# Minibinder design against a Bacillus taeanensis HPr domain-containing protein

Target sequence: MVYPKFKEEIKMKLEKHFVISEGFYTNRVFDFITLSKSVTSTITFYKDNMKANGKDMVRMMSLFLIVKKGDLISITAEGPNADAVLEEIITL

Starting binder, 82 residues: SLEDEEDADEIADEILEKMNEANKKVKESGDKKAIKDFIKFLKKKKEKLKKKAEEKGSIPYFIVLRVIDNLIEEDEEILKNN

Modelled complex:
């Protein structure tokens, strides 16, 4: 059996999430976009039934205009360095 | 329309570039003049974009306008709390 970390890195789209806090948010969305554009991984943001590719500025803006404090945002990463990219996103 | 969405995306890219420039100046020098200059840029861009949004009536322009309003409010609050 291979280590769980190894399996996770090569076999699955990785996912993390965070909850919208007070004092978020418009300039933080630009941070998400900048990071998404700086990597070759595909980064996708989800809220309920909506999704936005992190490189798509209008879609990202549209998704985040309707968020409120307490909303859950899910983020998936697929491709090289997906794990490291997700860690960086959640620490912004 | 796809054409309007591409145009709005280009405007948003310009805003992002100016934001990164302002953030870099604040980080390097601590001078809040960069934030004031960015707010001025946003207000000017807002007035031009309002005319385009009214003329075209396309959703992408209104999305960017709403984002500009939020950015102005957030940055003005930053200046106020110093």

The site on this HPr domain-containing protein is mostly helical. One stretch of the target carries the aromatic F30 among polar T26, N27, D31, T34 and K37. Another runs from the acidic loop residue D56 through M57, V58, M61, S62 and L65, a largely hydrophobic surface. The binder meets them with helices 1 and 3.

All structures and binding outcomes here come from computation, not experiment. Each round mutates the running best binder and is compared with it.

## Round 1: R66→Y

R66→Y, in helix 3, is predicted to be strongly deleterious. Both side chains rest against target L65, but the neighboring binder V67 loses its contact with that leucine, while binder D9 gains a hydrogen bond to the backbone of target M57. A rigid ring may fit this edge less well than a flexible arginine, though the contacts hardly explain so large a drop.

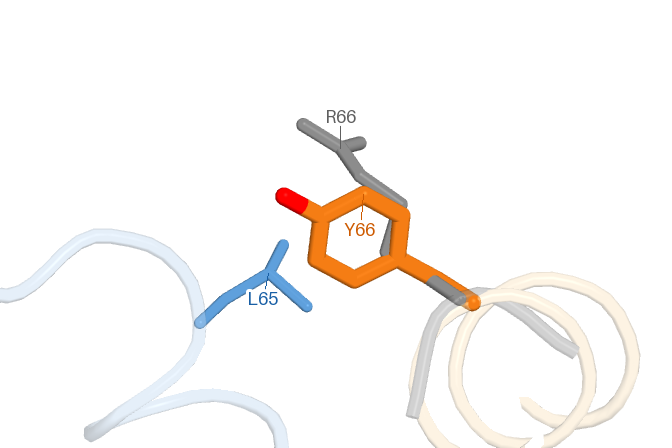
R66→Y beside target L65, with the old side chain gray, the new one orange and target residues blue. Here and below, any dashes link polar atoms that lie close in one sampled model; the description keeps to bonds found in a majority of the models.

## Round 2: L71→G

With L71→G in helix 3, the design is expected to be a much weaker binder. Leucine covers target T26, N27 and F30, whereas glycine holds no lasting contact. The pose shifts, and binder A12 leaves target M57 and M61. Lost packing is a likely cause, perhaps compounded by glycine's low helix propensity.

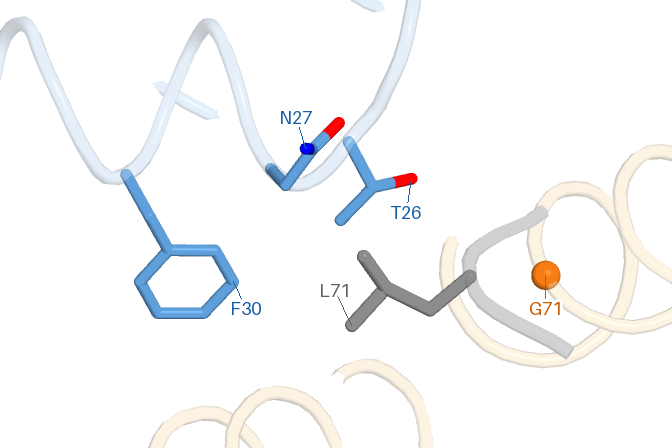
L71→G with target T26, N27 and F30.

## Round 3: I63→L

I63→L, also in helix 3, ranks far lower. Isoleucine touches target M61, S62 and L65; leucine keeps the latter two but misses M61. Since the residues are isomers, shape probably matters here, with isoleucine's branch near the backbone reaching the methionine.

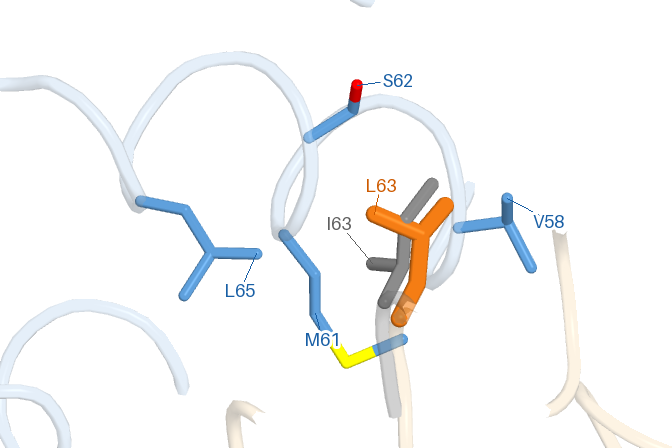
I63→L among target V58, M61, S62 and L65.

## Round 4: N70→L

N70→L is computed to be unfavorable. The helix 3 asparagine lies against target T26, while leucine only grazes T26 and L65. The binder shifts, separating its A12 from target M57 and M61 and its M19 from target N27. The added hydrophobic group seems to find no pocket and to disturb packing elsewhere.

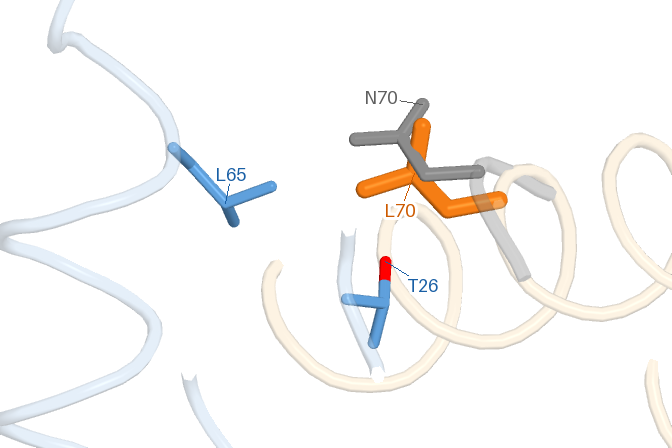
N70→L near target T26 and L65.

## Round 5: N20→A

N20→A, in helix 1, is predicted to be neutral. Asparagine only brushes target T34 and alanine has no stable partner, so there appears to be little to lose in this pose. The mutation is not kept.

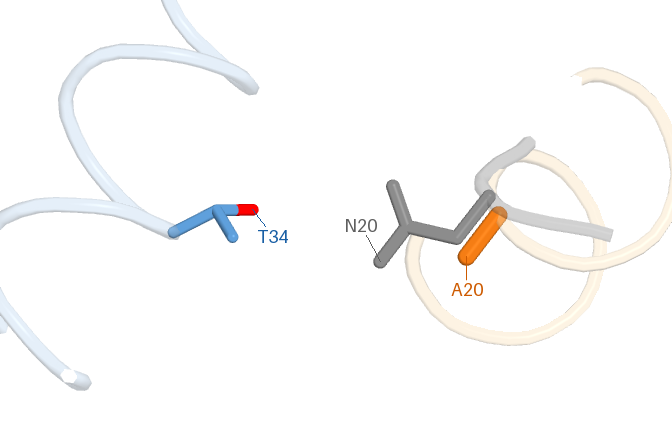
N20→A beside target T34.

## Round 6: P60→T/I63→Y/L71→V

The helix 3 combination P60→T/I63→Y/L71→V is expected to reduce affinity sharply. Beforehand, binder P60 skims target V58, I63 sits on target M61, S62 and L65, and L71 covers target T26, N27 and F30. The mutant cannot be placed reliably on the target, so its contacts are unknown and no single mutation can be blamed.

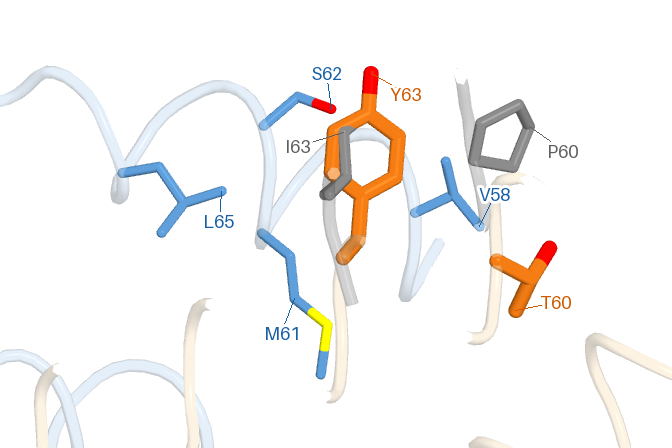
P60→T and I63→Y with target V58, M61, S62 and L65.

## Round 7: I15→T

I15→T, in helix 1, ranks about level with the running best. Threonine gives up isoleucine's contact with target F30, and binder A12 loses target M57 and M61. In exchange, binder L16 reaches target V58 and M61, and binder E17 forms a salt bridge with target K37. These changes may cancel out. The starting design remains the running best.

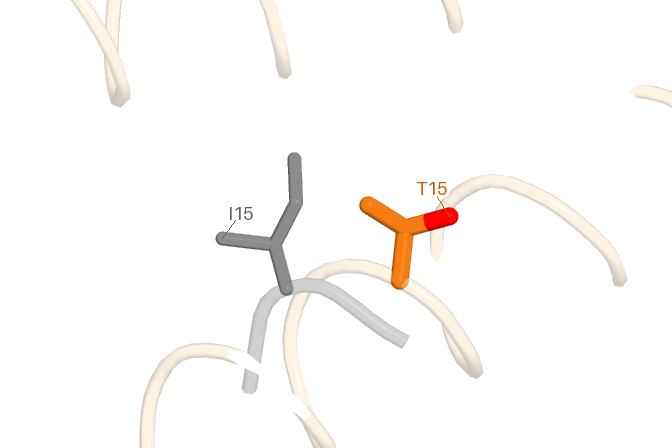
I15→T, with the old binder superimposed on the new pose and no target residue near enough to draw.

## Round 8: D13→E

D13→E, in helix 1, is expected to enhance affinity. Both acids lie against target M57, but glutamate also forms a salt bridge with target K37. Its extra methylene plausibly brings the carboxylate within reach of the lysine. This design becomes the running best.

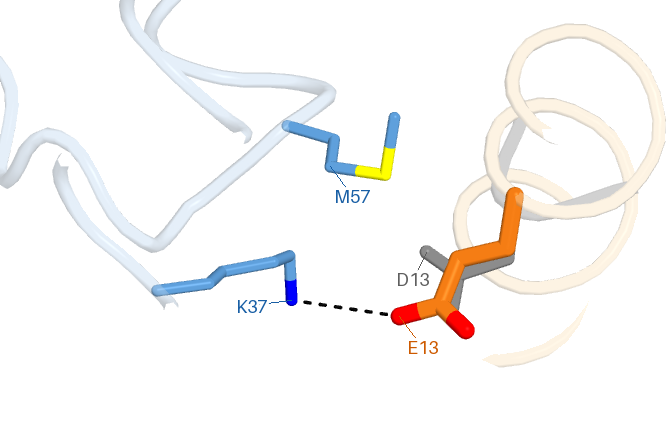
D13→E with target K37 and M57.

## Round 9: E13→W

At the same position, E13→W is computed to be highly unfavorable. Tryptophan spreads over target I33, K37 and M57 but cannot form the salt bridge. Binder I15 also loses target F30, and binder L16 loses target M57. The bulky ring apparently costs both a charge pair and the close fit of its neighbors, so E13 stays.

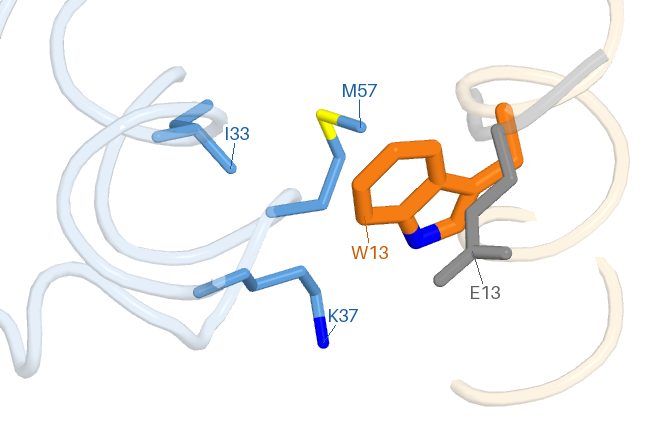
E13→W against target I33, K37 and M57.

## Round 10: E5→K

E5→K, near the start of helix 1, is predicted to be beneficial. Glutamate puts a negative charge near target D56, whereas lysine forms a salt bridge with it and leans on target V58. Binder D9 also gains packing and a hydrogen bond to that valine's backbone. Turning repulsion into attraction is the likely benefit, and K5 is carried forward.

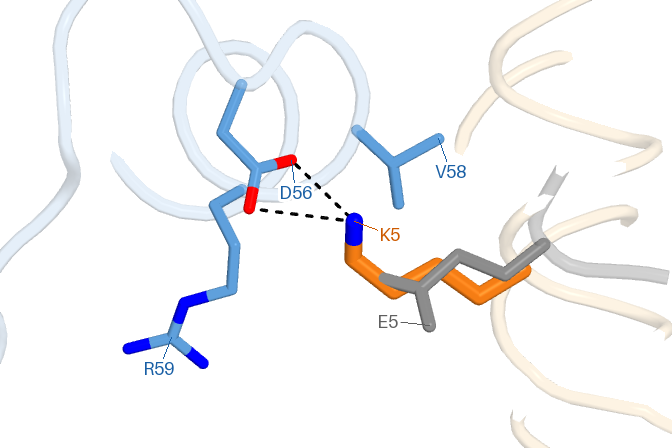
E5→K near target D56, V58 and R59.

## Round 11: A12→H

A12→H, in helix 1, ranks far below the running best. Alanine nestles against target M57 and M61. Histidine keeps both and adds target F30, while binder N70 loses target T26. A larger, polar ring probably suits this close hydrophobic spot poorly, even though it touches more of the target.

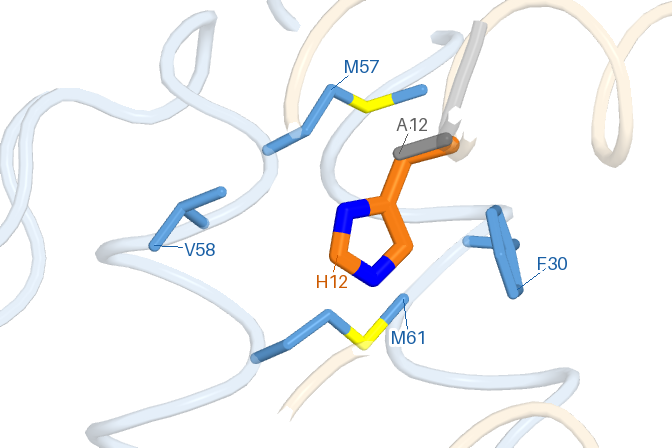
A12→H among target F30, M57, V58 and M61.

## Round 12: L71→V

On its own, L71→V is expected to leave affinity about unchanged. Valine trades leucine's contacts with target T26 and F30 for one with N27. New hydrogen bonds, from binder N70 to target T26 and from binder E74 to the backbone of target N27, may compensate. Valine thus seems tolerated where glycine is not, but L71 is retained.

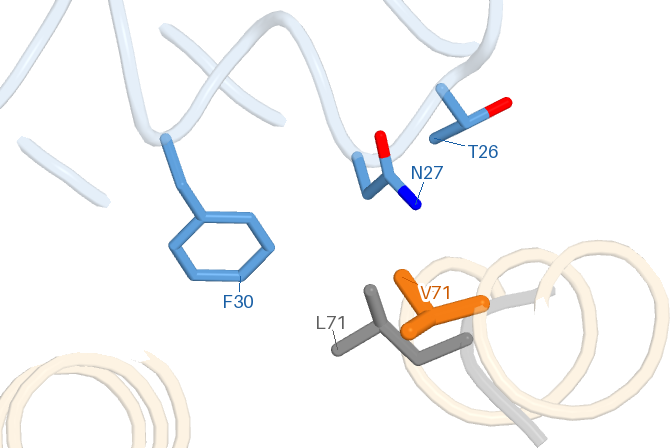
L71→V with target T26, N27 and F30.

## Round 13: M19→F/V67→T/D75→N

The M19→F/V67→T/D75→N design is expected to be a stronger binder. In helix 1, methionine touches only target F30, while phenylalanine spans target N27, F30 and D31. In helix 3, T67 keeps valine's contacts with target F30 and M61 but drops L65, and position 75 only grazes target N27 in either form.

Elsewhere, binder L16 meets target K37, binder N20 hydrogen bonds to target T34, and binder E74 bonds to the backbone of target N27. Broader aromatic packing could explain the gain, but no mutation is tested alone. All three enter the running best.

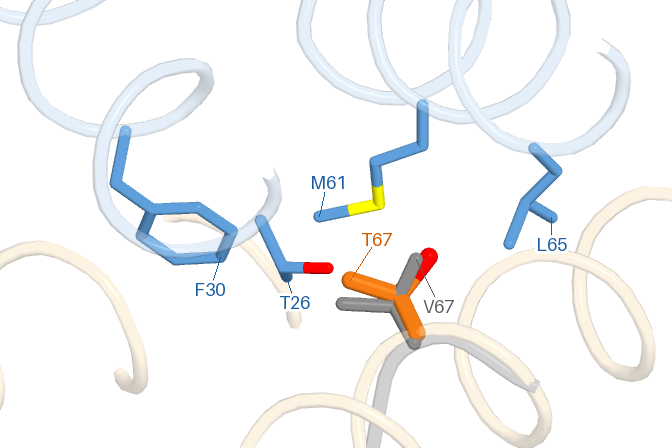
V67→T with target T26, F30, M61 and L65.

## Round 14: E74→K

E74→K, in helix 3, is predicted to be severely deleterious. Glutamate hydrogen bonds to the backbone of target T26 and N27 and to the T26 side chain. Lysine loses all of this and scarcely reaches N27, while binder F19 slips off target D31. Backbone NH groups near the start of a helix welcome a carboxylate, which probably explains why lysine, a donor, cannot substitute.

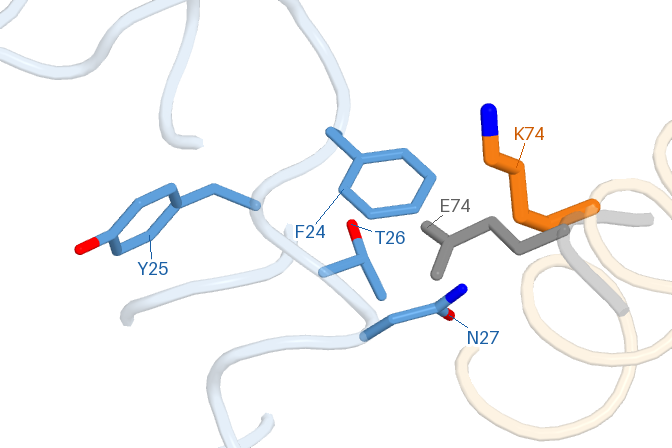
E74→K beside target F24, Y25, T26 and N27.

## Round 15: N20→Y

N20→Y, in helix 1, ranks lower. Asparagine hydrogen bonds to target T34. Tyrosine bonds to target D31 and T34 and to the backbone of F30 and D31, and lies against F30 and T34. However, binder L16, F19 and T67 lose target K37, D31 and F30, respectively. Accommodating the ring may cost more than its new bonds return.

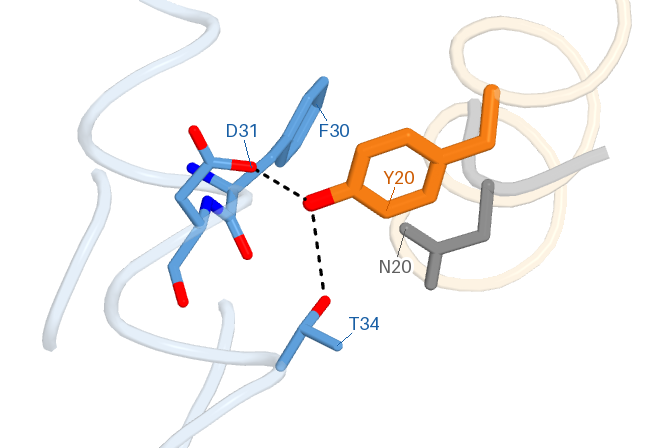
N20→Y with target F30, D31 and T34.

## Round 16: D9→E

D9→E, in helix 1, is computed to be neutral. Aspartate touches target V58 and hydrogen bonds to its backbone; glutamate extends both interactions to target M57. Binder L71 and N75 also pick up target N27. Either acid remains near the like charge of target D56, and the contacts do not show why the additions bring no gain. D9 stays.

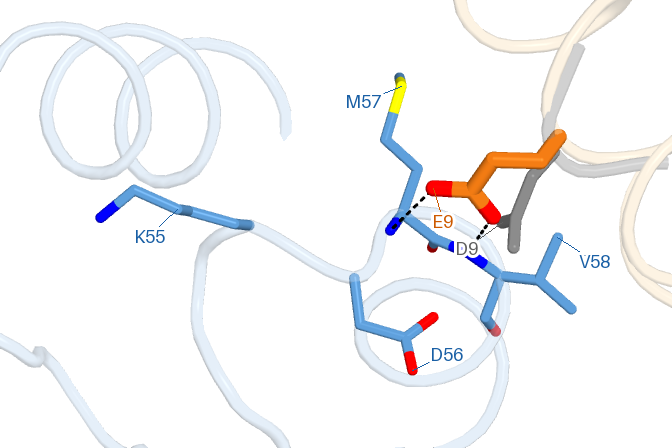
D9→E near target K55, D56, M57 and V58.

## Round 17: E13→D

The reversal E13→D ranks about the same as the running best. Aspartate loses target M57 but now holds the salt bridge with target K37, and binder N75 gains a hydrogen bond to target N27. Together with rounds 8 and 9, this suggests that the charge pair matters more than side-chain length. E13 is kept.

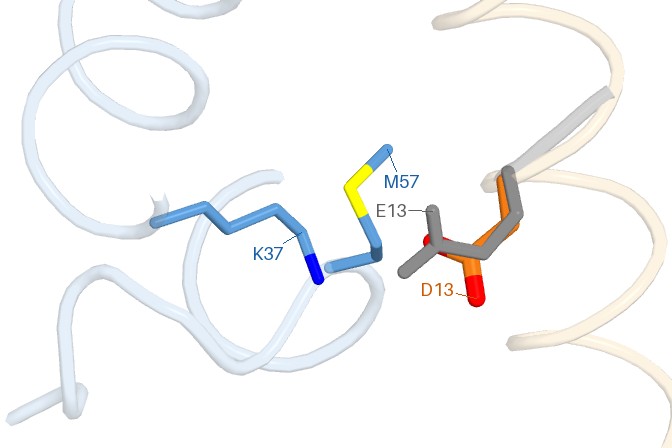
E13→D with target K37 and M57.

## The resulting design and what the target favors

The overall best is the round 13 design, carrying E5→K/D13→E/M19→F/V67→T/D75→N. It ranks far higher than the start, and its interface is predicted with confidence.

Final sequence: SLEDKEDADEIAEEILEKFNEANKKVKESGDKKAIKDFIKFLKKKKEKLKKKAEEKGSIPYFIVLRTIDNLIEENEEILKNN

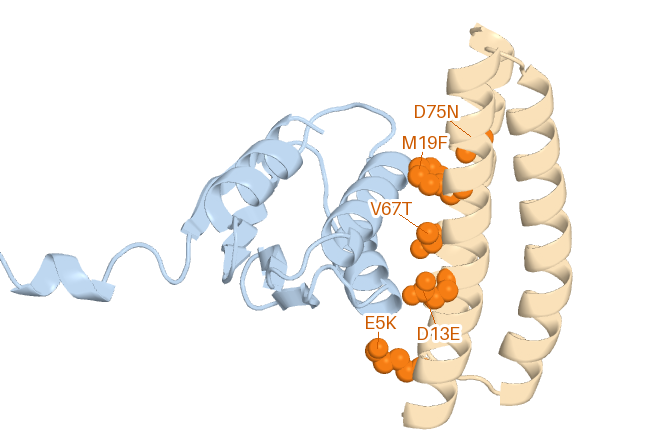
The whole final complex, with the target pale blue, the binder pale orange and side chains that differ from the start as orange spheres.

The predictions favor a closely fitted, mostly hydrophobic center over target F30, M57 and M61. On the binder, that means a small A12, an aliphatic L16, isoleucine at 63, and leucine or valine at 71. F19 and T67 also meet target F30, but are supported only as a set with N75.

Around that center, they favor complementary polar groups on the binder: lysine at 5 for target D56, an acid at 13 that reaches target K37, and glutamate at 74 for target T26 and N27. Arginine at 66 and asparagine at 70 rank above the replacements tried, while E9, T15 and A20 are each tolerated where tested.

The changes to avoid, by these predictions, are bulky rings at binder positions 12, 13, 20 and 66, leucine at 63 or 70, glycine at 71 and lysine at 74. A side chain that touches more of this target can still rank lower when its neighbors lose their contacts.